Target, a cupin domain-containing protein from Cellulomonas: MVDDTFGAMACWLDPGTRTSPDEHNQRELVIVQDGAGTIESDGVVELLAAGDVLLIERGHPHVLEASATGLTWLSVYWPRVEVPA

Starting binder, a nanobody of 124 residues: QVKLEESGGGSVQTGGSLRLTCAASGRTSSIYAMGWFRQAPGKEREFVSGISWDGHLSGYADSVKGRFTISRDNAKNTVDLQMNSLKPEDTAIYYCAAAEKPGLLWDEERYDYWGQGTQVTVSS

Folding the sequences together gives this model.
Amino acid sequence: MVDDTFGAMACWLDPGTRTSPDEHNQRELVIVQDGAGTIESDGVVELLAAGDVLLIERGHPHVLEASATGLTWLSVYWPRVEVPA
Amino acid sequence: QVKLEESGGGSVQTGGSLRLTCAASGRTSSIYAMGWFRQAPGKEREFVSGISWDGHLSGYADSVKGRFTISRDNAKNTVDLQMNSLKPEDTAIYYCAAAEKPGLLWDEERYDYWGQGTQVTVSS
């Protein structure tokens, strides 16, 4: 599962706001820790709630949006240094 | 076009606190995000924390979560890193960085401008 080149980042997104569109040649697990929101990827919008785990495949653009309660998640991504596609 | 100046580094004992400030000047309207990275002797530079320019998205390396807080002051074009509960392993040169394009906060290669670094030393 984990190799020696993964990274992890704990993230907070203010209530009612959204990230900029993100896209990277890394796989990413989004592990929702608190709050609620949505993720939009490939034209599909999915609800997020605490305890949800989502895999974002390489090169898939995605936008997260926090609900009125905000959204806190852990991103685990690999490889830690993005490689060219 | 963007210049970054770090301040606030120094020496503290384990359990102490420091506040780093990064001041951005020049074409700051082009900034999408700012971040802090650190490099300890003999190690690769690593992500510490980042914040979107609008201030709504923040992120922290797992090793500093709960101890460090990043914040942005829109009026002064500064980003601060409040470092609490410091440990000897936090000893490093801390670099401020700024990105002109969207992307991941943790991705060192997204950052276009870098400060000169400020030393933080945490003694046992």
């Amino acid at each position: 599962m984990v190799d020696d080149t993964f990274g992890a980042m704990a993230c907070w997104l203010d209530p009612g706001t959204r990230t900029s569109p993100d896209e990277h040649n890394q796989r990413e697990l989004v592990i929702v820790q608190d709050g609620a929101g949505t993720i939009e990827s490939d034209g599909v919008v999915e609800l997020l709630a605490a305890g949800d785990v989502l895999l974002i495949e390489r090169g898939h653009p995605h936008v997260l949006e926090a609900s009125a309660t905000g959204l806190t998640w852990l991103s685990v991504y690999w490889p830690r240094v993005e490689v060219p596609a | 076009q963007v210049k970054l100046e770090e301040s606030g580094g120094g020496s503290v004992q384990t359990g102490g606190s420091l506040r780093l400030t990064c001041a951005a000047s020049g074409r700051t309207s082009s900034i999408y995000a700012m971040g802090w990275f650190r490099q300890a002797p003999g190690k690769e530079r690593e992500f510490v924390s980042g914040i979107s320019w609008d201030g709504h998205l923040s992120g922290y390396a797992d090793s500093v979560k709960g101890r460090f807080t990043i914040s942005r002051d829109n009026a002064k074009n500064t980003v601060d890193l409040q470092m609490n509960s410091l440990k000897p392993e936090d000893t490093a040169i801390y670099y401020c960085a700024a990105a002109e394009k969207p992307g991941l906060l943790w991705d060192e290669e997204r950052y276009d401008y870098w400060g000169q670094g400020t030393q933080v030393t945490v003694s046992s």

The site spans target strands carrying A8 to L13, E28, Q33 and W73 to Y77, along with loop residues from D14 to Q26 and around R80. Numbering is sequential along each chain, not by an antibody scheme. The binder's H56, S58 and Y60 pair their backbones with those of target D14, W12 and A10, while its CDR3 lies against target M9, D22, H24 and their neighbors. Its framework adds a salt bridge from E44 to target R80. Every structure and binding outcome here comes from computation, not experiment.

Problem. The starting design is the current lead. How does H56F, in CDR2, affect it?

Solution. Predicted affinity falls sharply. Besides pairing backbones with target D14, H56 makes a further hydrogen bond to it and rests against target D14 and T17. Phenylalanine keeps a flat ring but has no nitrogens for hydrogen bonding. That loss may be the cause, though the variant cannot be placed reliably on the target. H56 stays.

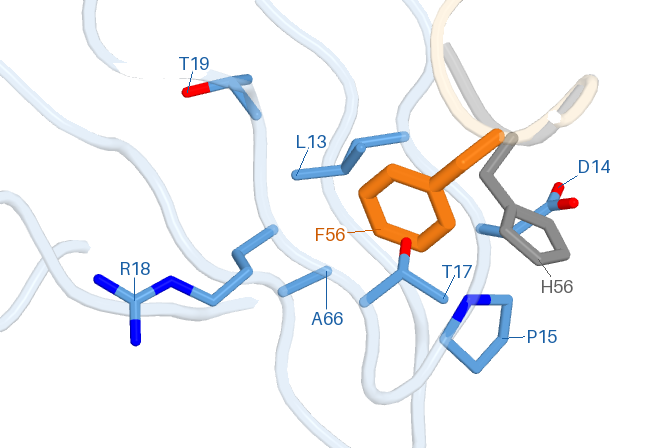
H56F is laid onto the earlier pose near target D14 and T17, with the old side chain gray, the new one orange and target residues blue. The close-ups each come from a single predicted structure, whose polar contacts are dashed; the text counts only contacts that most of the models share.

Problem. What does G103K do in CDR3?

Solution. It scores level with the current lead and is not kept. Glycine only grazes target D22, and lysine does no more, forming no salt bridge despite the opposite charges. Nearby, binder W106 trades contact with target S75 for H24.

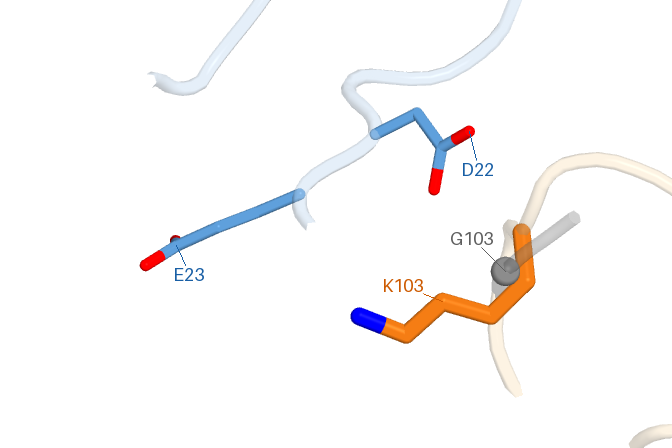
G103K is shown beside target D22 and E23.

Problem. How does S58Y+P102N, spanning CDR2 and CDR3, compare?

Solution. Predicted affinity hardly moves, so neither replacement is retained. Y58 preserves the backbone bond to target W12 and adds packing against it. P102 only brushes target S20 and P21, whereas N102 hydrogen-bonds to the P21 backbone. Binder W106 loses target S75, and the new contacts bring no net benefit.

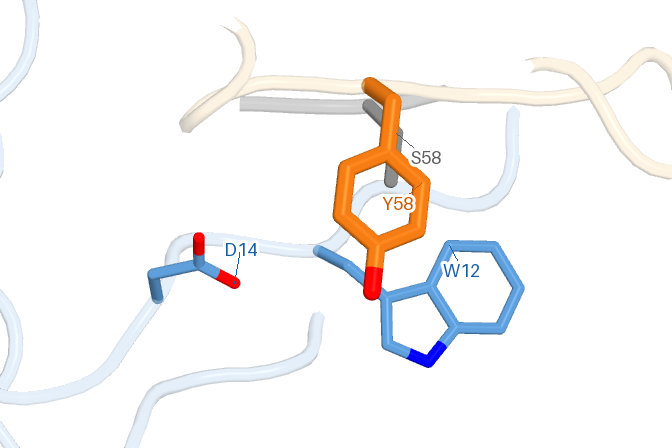
S58Y is shown with target W12 and D14.

Problem. What happens with a hydroxyl-bearing ring in CDR2, H56Y?

Solution. The variant scores far below the current lead and is discarded. No dependable complex emerges. Tyrosine can hydrogen-bond, but its hydroxyl lies much farther out than histidine's nitrogens. Together with H56F, this suggests that the spot by target D14 and T17 suits a compact, polar ring.

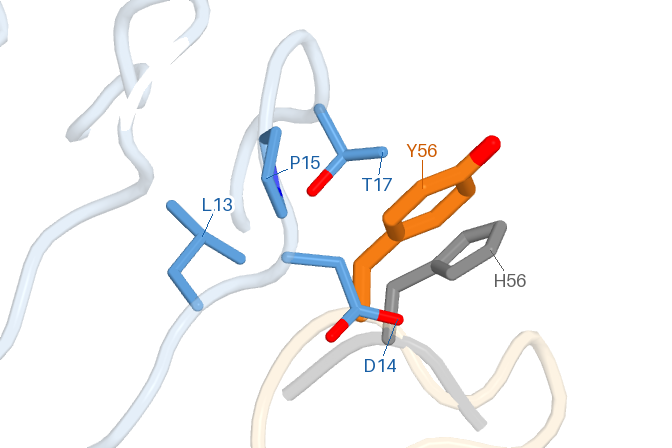
H56Y is overlaid on the earlier pose beside target D14, P15 and T17.

Problem. How do the adjacent CDR2 replacements L57N+S58L fare?

Solution. The pair is computed to be strongly unfavorable and is dropped. In the current lead, L57 nestles against target L13, T19 and W73, and S58 pairs its backbone with target W12. The variant's placement is uncertain. A polar amide may suit leucine's largely hydrophobic patch poorly, but this trial cannot separate the two replacements.

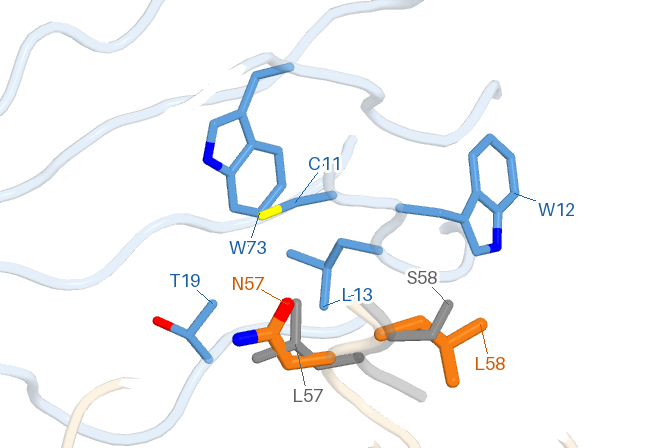
L57N+S58L is laid onto the earlier pose near target W12, L13, T19 and W73.

Problem. What if that CDR2 side chain stays hydrophobic, with L57V alone?

Solution. Predicted affinity falls steeply, and no trustworthy binding arrangement is found. Valine is shorter and branches closer to the backbone, so it probably cannot fill the space among target L13, T19 and W73. Shape seems to matter as well as hydrophobicity, and L57 remains.

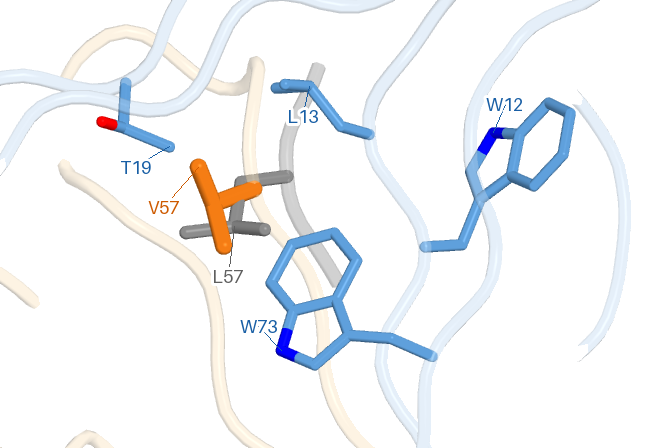
L57V is shown with target L13, T19 and W73.

Problem. What is the effect of L104P in CDR3?

Solution. Predicted affinity rises greatly, and this variant becomes the current lead. Proline touches target D22 and H24 just as leucine does, while binder W106 gains contact with H24. Because proline's ring restricts the backbone, it may hold the loop in a shape that seats the tryptophan better.

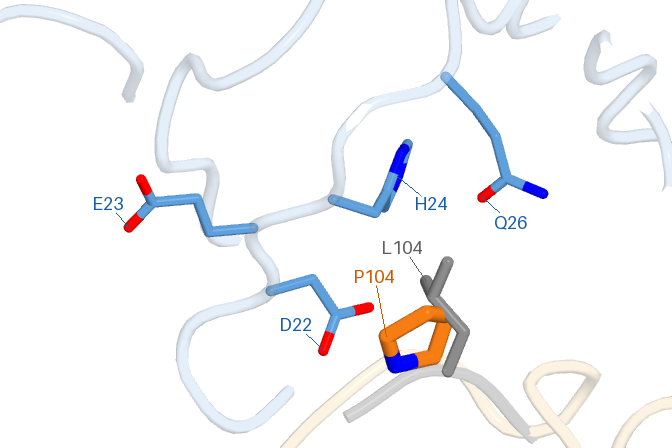
L104P is shown beside target D22, E23, H24 and Q26.

Problem. With P104 in place, how does Y32D+S58T, in CDR1 and CDR2, perform?

Solution. It scores above the current lead, and both replacements are carried forward. Y32 has no lasting contact with the target, but the carboxylate of D32 can accept a hydrogen bond, and one forms with target S20. T58 keeps the backbone bond to target W12. The new bond is a plausible explanation, although neither replacement is tested alone here.

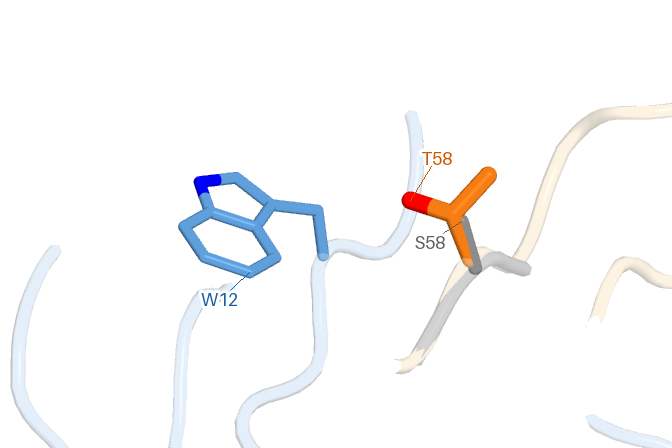
S58T is shown next to target W12.

Problem. Does K101R, a swap of positive side chains in CDR3, matter?

Solution. It is computed to be neutral, and K101 stays. Neither residue engages the target steadily, so arginine's extra hydrogen-bonding capacity apparently goes unused.

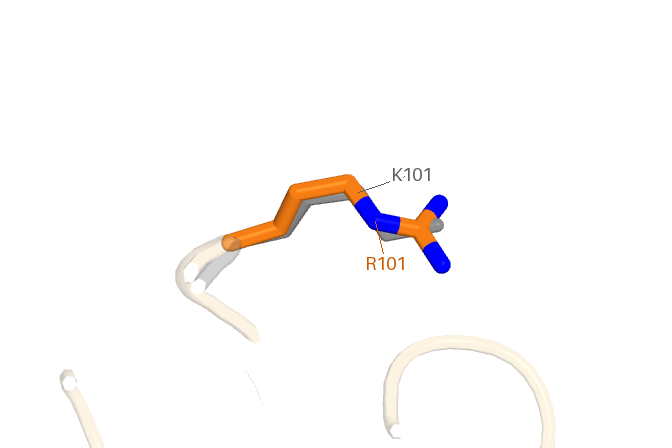
K101R is shown with no target residue near enough to draw.

Problem. What follows from reversing a CDR3 charge with E109R?

Solution. Predicted affinity is essentially unchanged, and the replacement is not adopted. E109 sits near the similarly negative target E82. Arginine removes that pairing, hydrogen-bonds to the E82 backbone and leans on target P84, while binder W106 loses target S75. These additions lie near the end of the target chain, where mobility and water may limit their value.

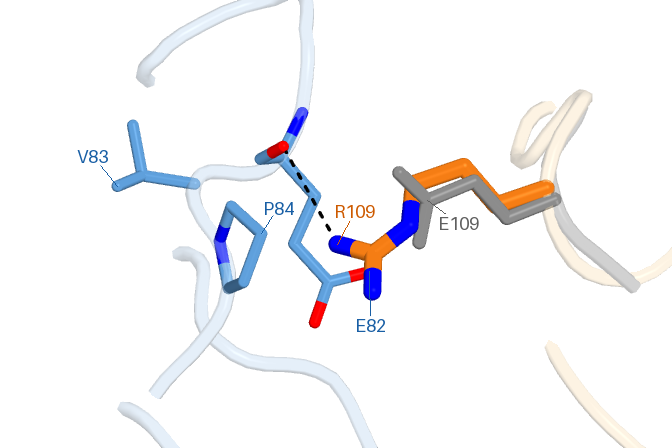
E109R is shown with target E82, V83 and P84.

Problem. Where does D32N+P104S, in CDR1 and CDR3, stand?

Solution. It scores far below the current lead and is rejected. With no reliable complex, the fate of D32's bond to target S20 and P104's contacts with target D22 and H24 is unknown. Asparagine can still hydrogen-bond, whereas serine gives up proline's rigidity. A looser loop is thus a reasonable suspect, but either replacement could contribute.

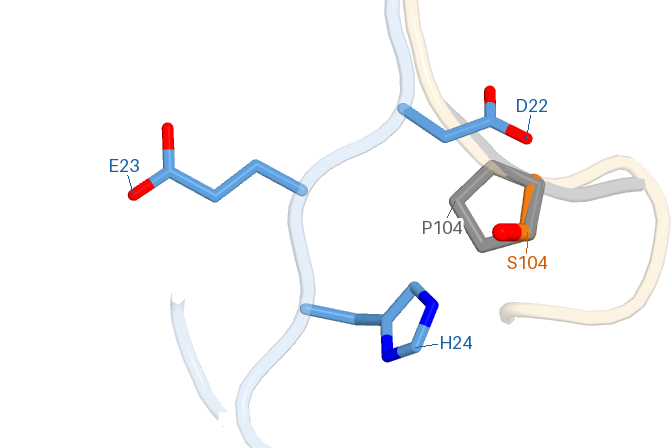
P104S is overlaid on the earlier pose by target D22, E23 and H24.

Problem. How does the binder respond to H56R+P104L, in CDR2 and CDR3?

Solution. The combination is computed to be highly unfavorable and is set aside. R56 keeps the backbone pairing with target D14 and the packing on D14 and T17, but lacks histidine's additional hydrogen bond. L104 still meets target D22 and H24, yet binder W106 loses target H24 and binder L57 loses target T19. Undoing L104P probably costs something, so arginine's share is uncertain.

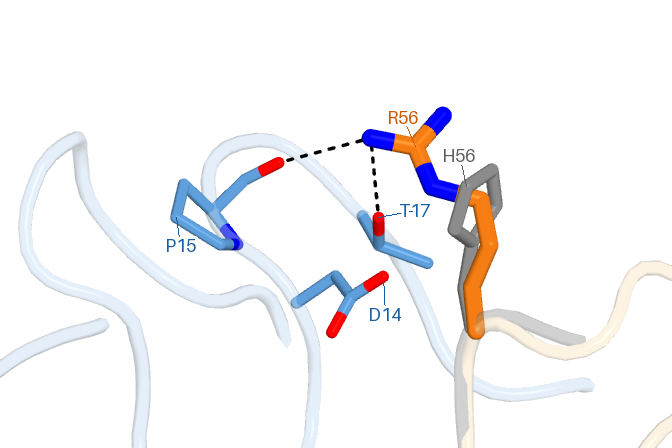
H56R is shown beside target D14, P15 and T17.

Problem. What comes of G59H+E109S, also in CDR2 and CDR3?

Solution. Predicted affinity falls a long way, and neither replacement is kept. G59 lightly touches target M9, A10 and C11, between binder residues that pair with that strand. A histidine ring could crowd this close approach, while serine removes a negative charge near target E82. Crowding seems the likelier cause, but the variant yields no convincing complex to confirm it.

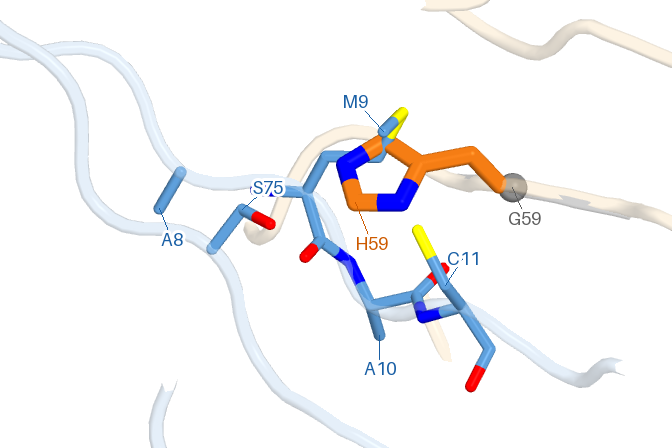
G59H is laid onto the earlier pose near target M9, A10 and C11.

Problem. And what of a flexible side chain at that CDR2 position, G59M alone?

Solution. This variant scores far below the current lead, so G59 stays. Methionine gains packing against target C11, but binder L105 loses target M9 and binder W106 loses target S75. As with histidine, added bulk seems to disturb a snug fit, here reaching as far as CDR3.

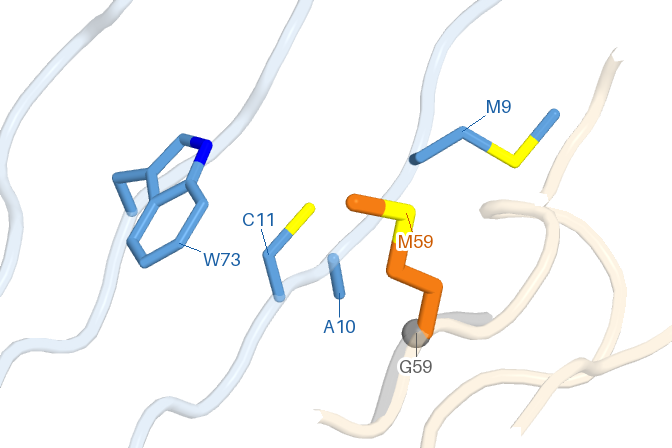
G59M is shown among target M9, A10, C11 and W73.

Problem. What does removing a CDR3 charge with E109N achieve?

Solution. The variant ties with the current lead and is not retained. Asparagine ends the like-charge pairing with target E82 and only skims that residue. Since E109R is also neutral in outcome, any repulsion here is probably weak.

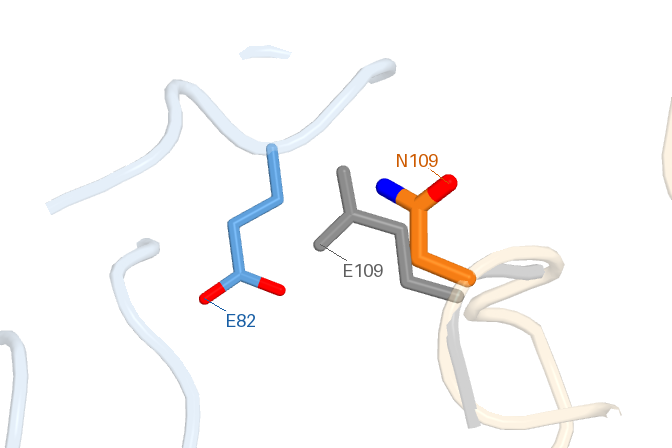
E109N is shown near target E82.

Problem. How does T58I+G103N, in CDR2 and CDR3, turn out?

Solution. Predicted affinity holds steady, leaving the current lead unchanged. I58 keeps the backbone bond to target W12. G103 grazes target P21 and D22, and N103 only D22. Elsewhere, binder P102 settles against target S20, and binder R110 gains a hydrogen bond to the target E23 backbone and a salt bridge with target E82. However, binder D32 loses its bond to S20 and binder W106 loses target S75, so gains and losses may cancel.

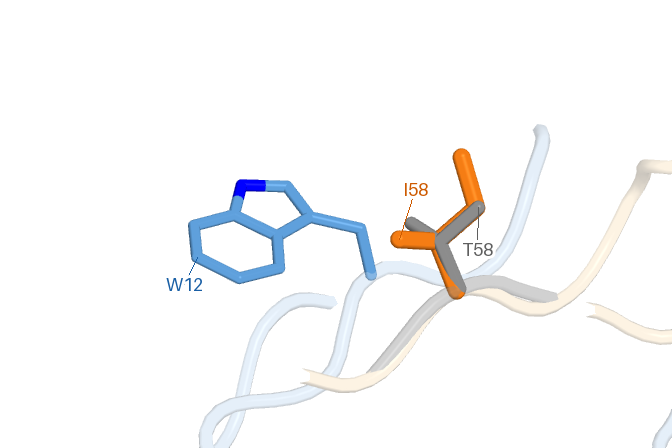
T58I is shown next to target W12.

Problem. What is the result of D32L in CDR1?

Solution. It is computed to be unfavorable, and D32 remains. Leucine's side chain cannot hydrogen-bond to target S20 and finds no other stable contact. Binder K65 also loses its packing against target W12. This single replacement supports the idea that the polar link to S20 is useful.

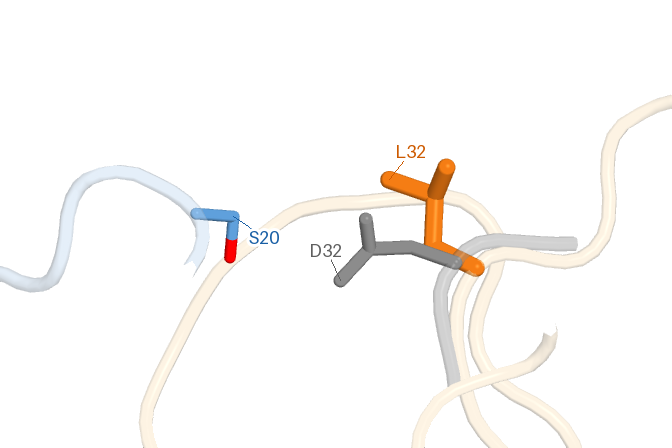
D32L is shown beside target S20.

Problem. How does I31L+G103N, in CDR1 and CDR3, compare?

Solution. Predicted affinity rises, and both replacements join the current lead. Residue 31 has no steady target contact before or after, and N103, like glycine, only brushes target D22. The indirect changes seen with T58I+G103N recur: binder P102 meets target S20, binder R110 engages target E23 and E82, and binder W106 leaves target S75. This time binder D32 keeps its hydrogen bond, which may explain the difference. The recurrence suggests that N103 reshapes the loop, although no trial isolates it from its partners.

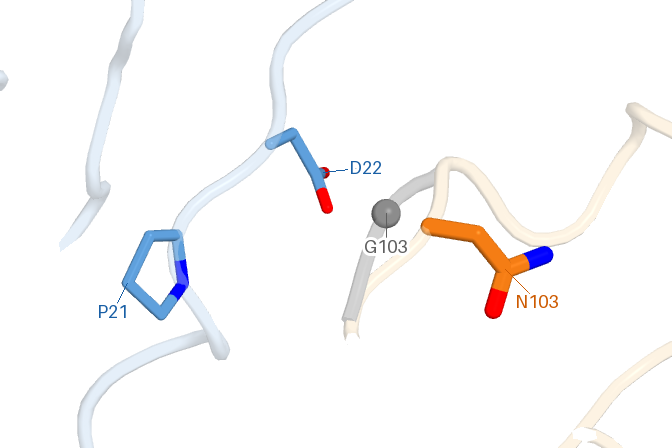
G103N is shown with target P21 and D22.

Problem. What do the CDR3 replacements P102I+D107N do?

Solution. They score about even with the current lead and are not adopted. N107 exchanges a like-charge approach to target E82 for packing on it and hydrogen bonds to target Q26 and E82. Binder D62 and W106 also gain packing on target A8 and S75, respectively. But I102 only skims target S20, P21 and D22, whereas proline sits firmly on the first two, which may offset those gains.

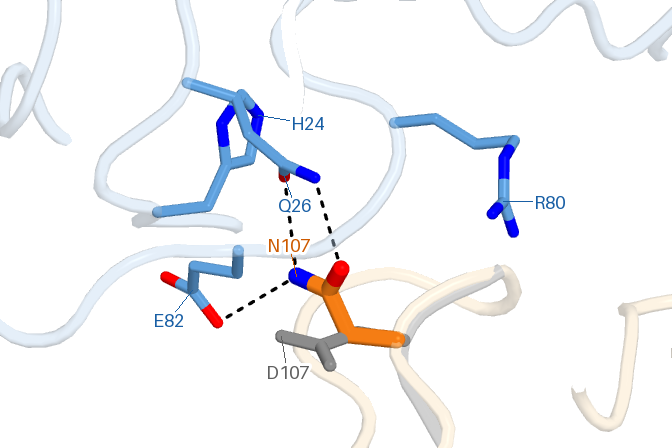
D107N is shown with target H24, Q26, R80 and E82.

The best design overall carries I31L+Y32D+S58T+G103N+L104P. It scores far above the start, and its interface is predicted with confidence.

Its sequence: QVKLEESGGGSVQTGGSLRLTCAASGRTSSLDAMGWFRQAPGKEREFVSGISWDGHLTGYADSVKGRFTISRDNAKNTVDLQMNSLKPEDTAIYYCAAAEKPNPLWDEERYDYWGQGTQVTVSS

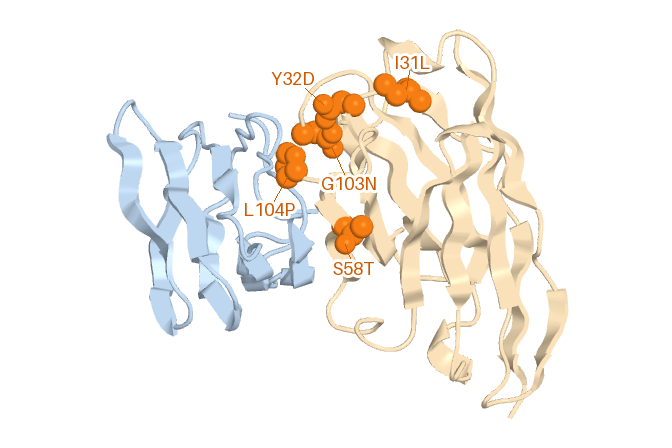
The whole final complex shows the target in pale blue and the binder in pale orange, with side chains that differ from the start as orange spheres.

For this target, the predictions favor a binder whose backbone at positions 56, 58, 60 and 62 pairs with target D14, W12, A10 and A8. Along that stretch they prefer histidine at 56 to hydrogen-bond with target D14, leucine at 57 to fill the patch at target L13, T19 and W73, and glycine at 59 where the chains run close. Position 58 appears more permissive, keeping its backbone bond as serine, threonine, tyrosine or isoleucine.

In CDR3, proline at 104 gives the clearest computed gain, probably by positioning the large aromatic W106, which lies against target M9, H24, Q26, E28 and Y77. Hydrophobic binder residues F47 and L105 also cover target M9. Around this core, the favored design has a hydrogen-bond acceptor at 32 for target S20, the L31 and N103 combination, and salt bridges from binder E44 and R110 to target R80 and E82.

The predictions argue against larger aromatic rings at 56, a shorter or possibly a polar side chain at 57, bulk at 59, leucine at 32 and giving up proline at 104. The replacements tried at 101 and 109 leave predicted affinity about where it is, even when they add contacts.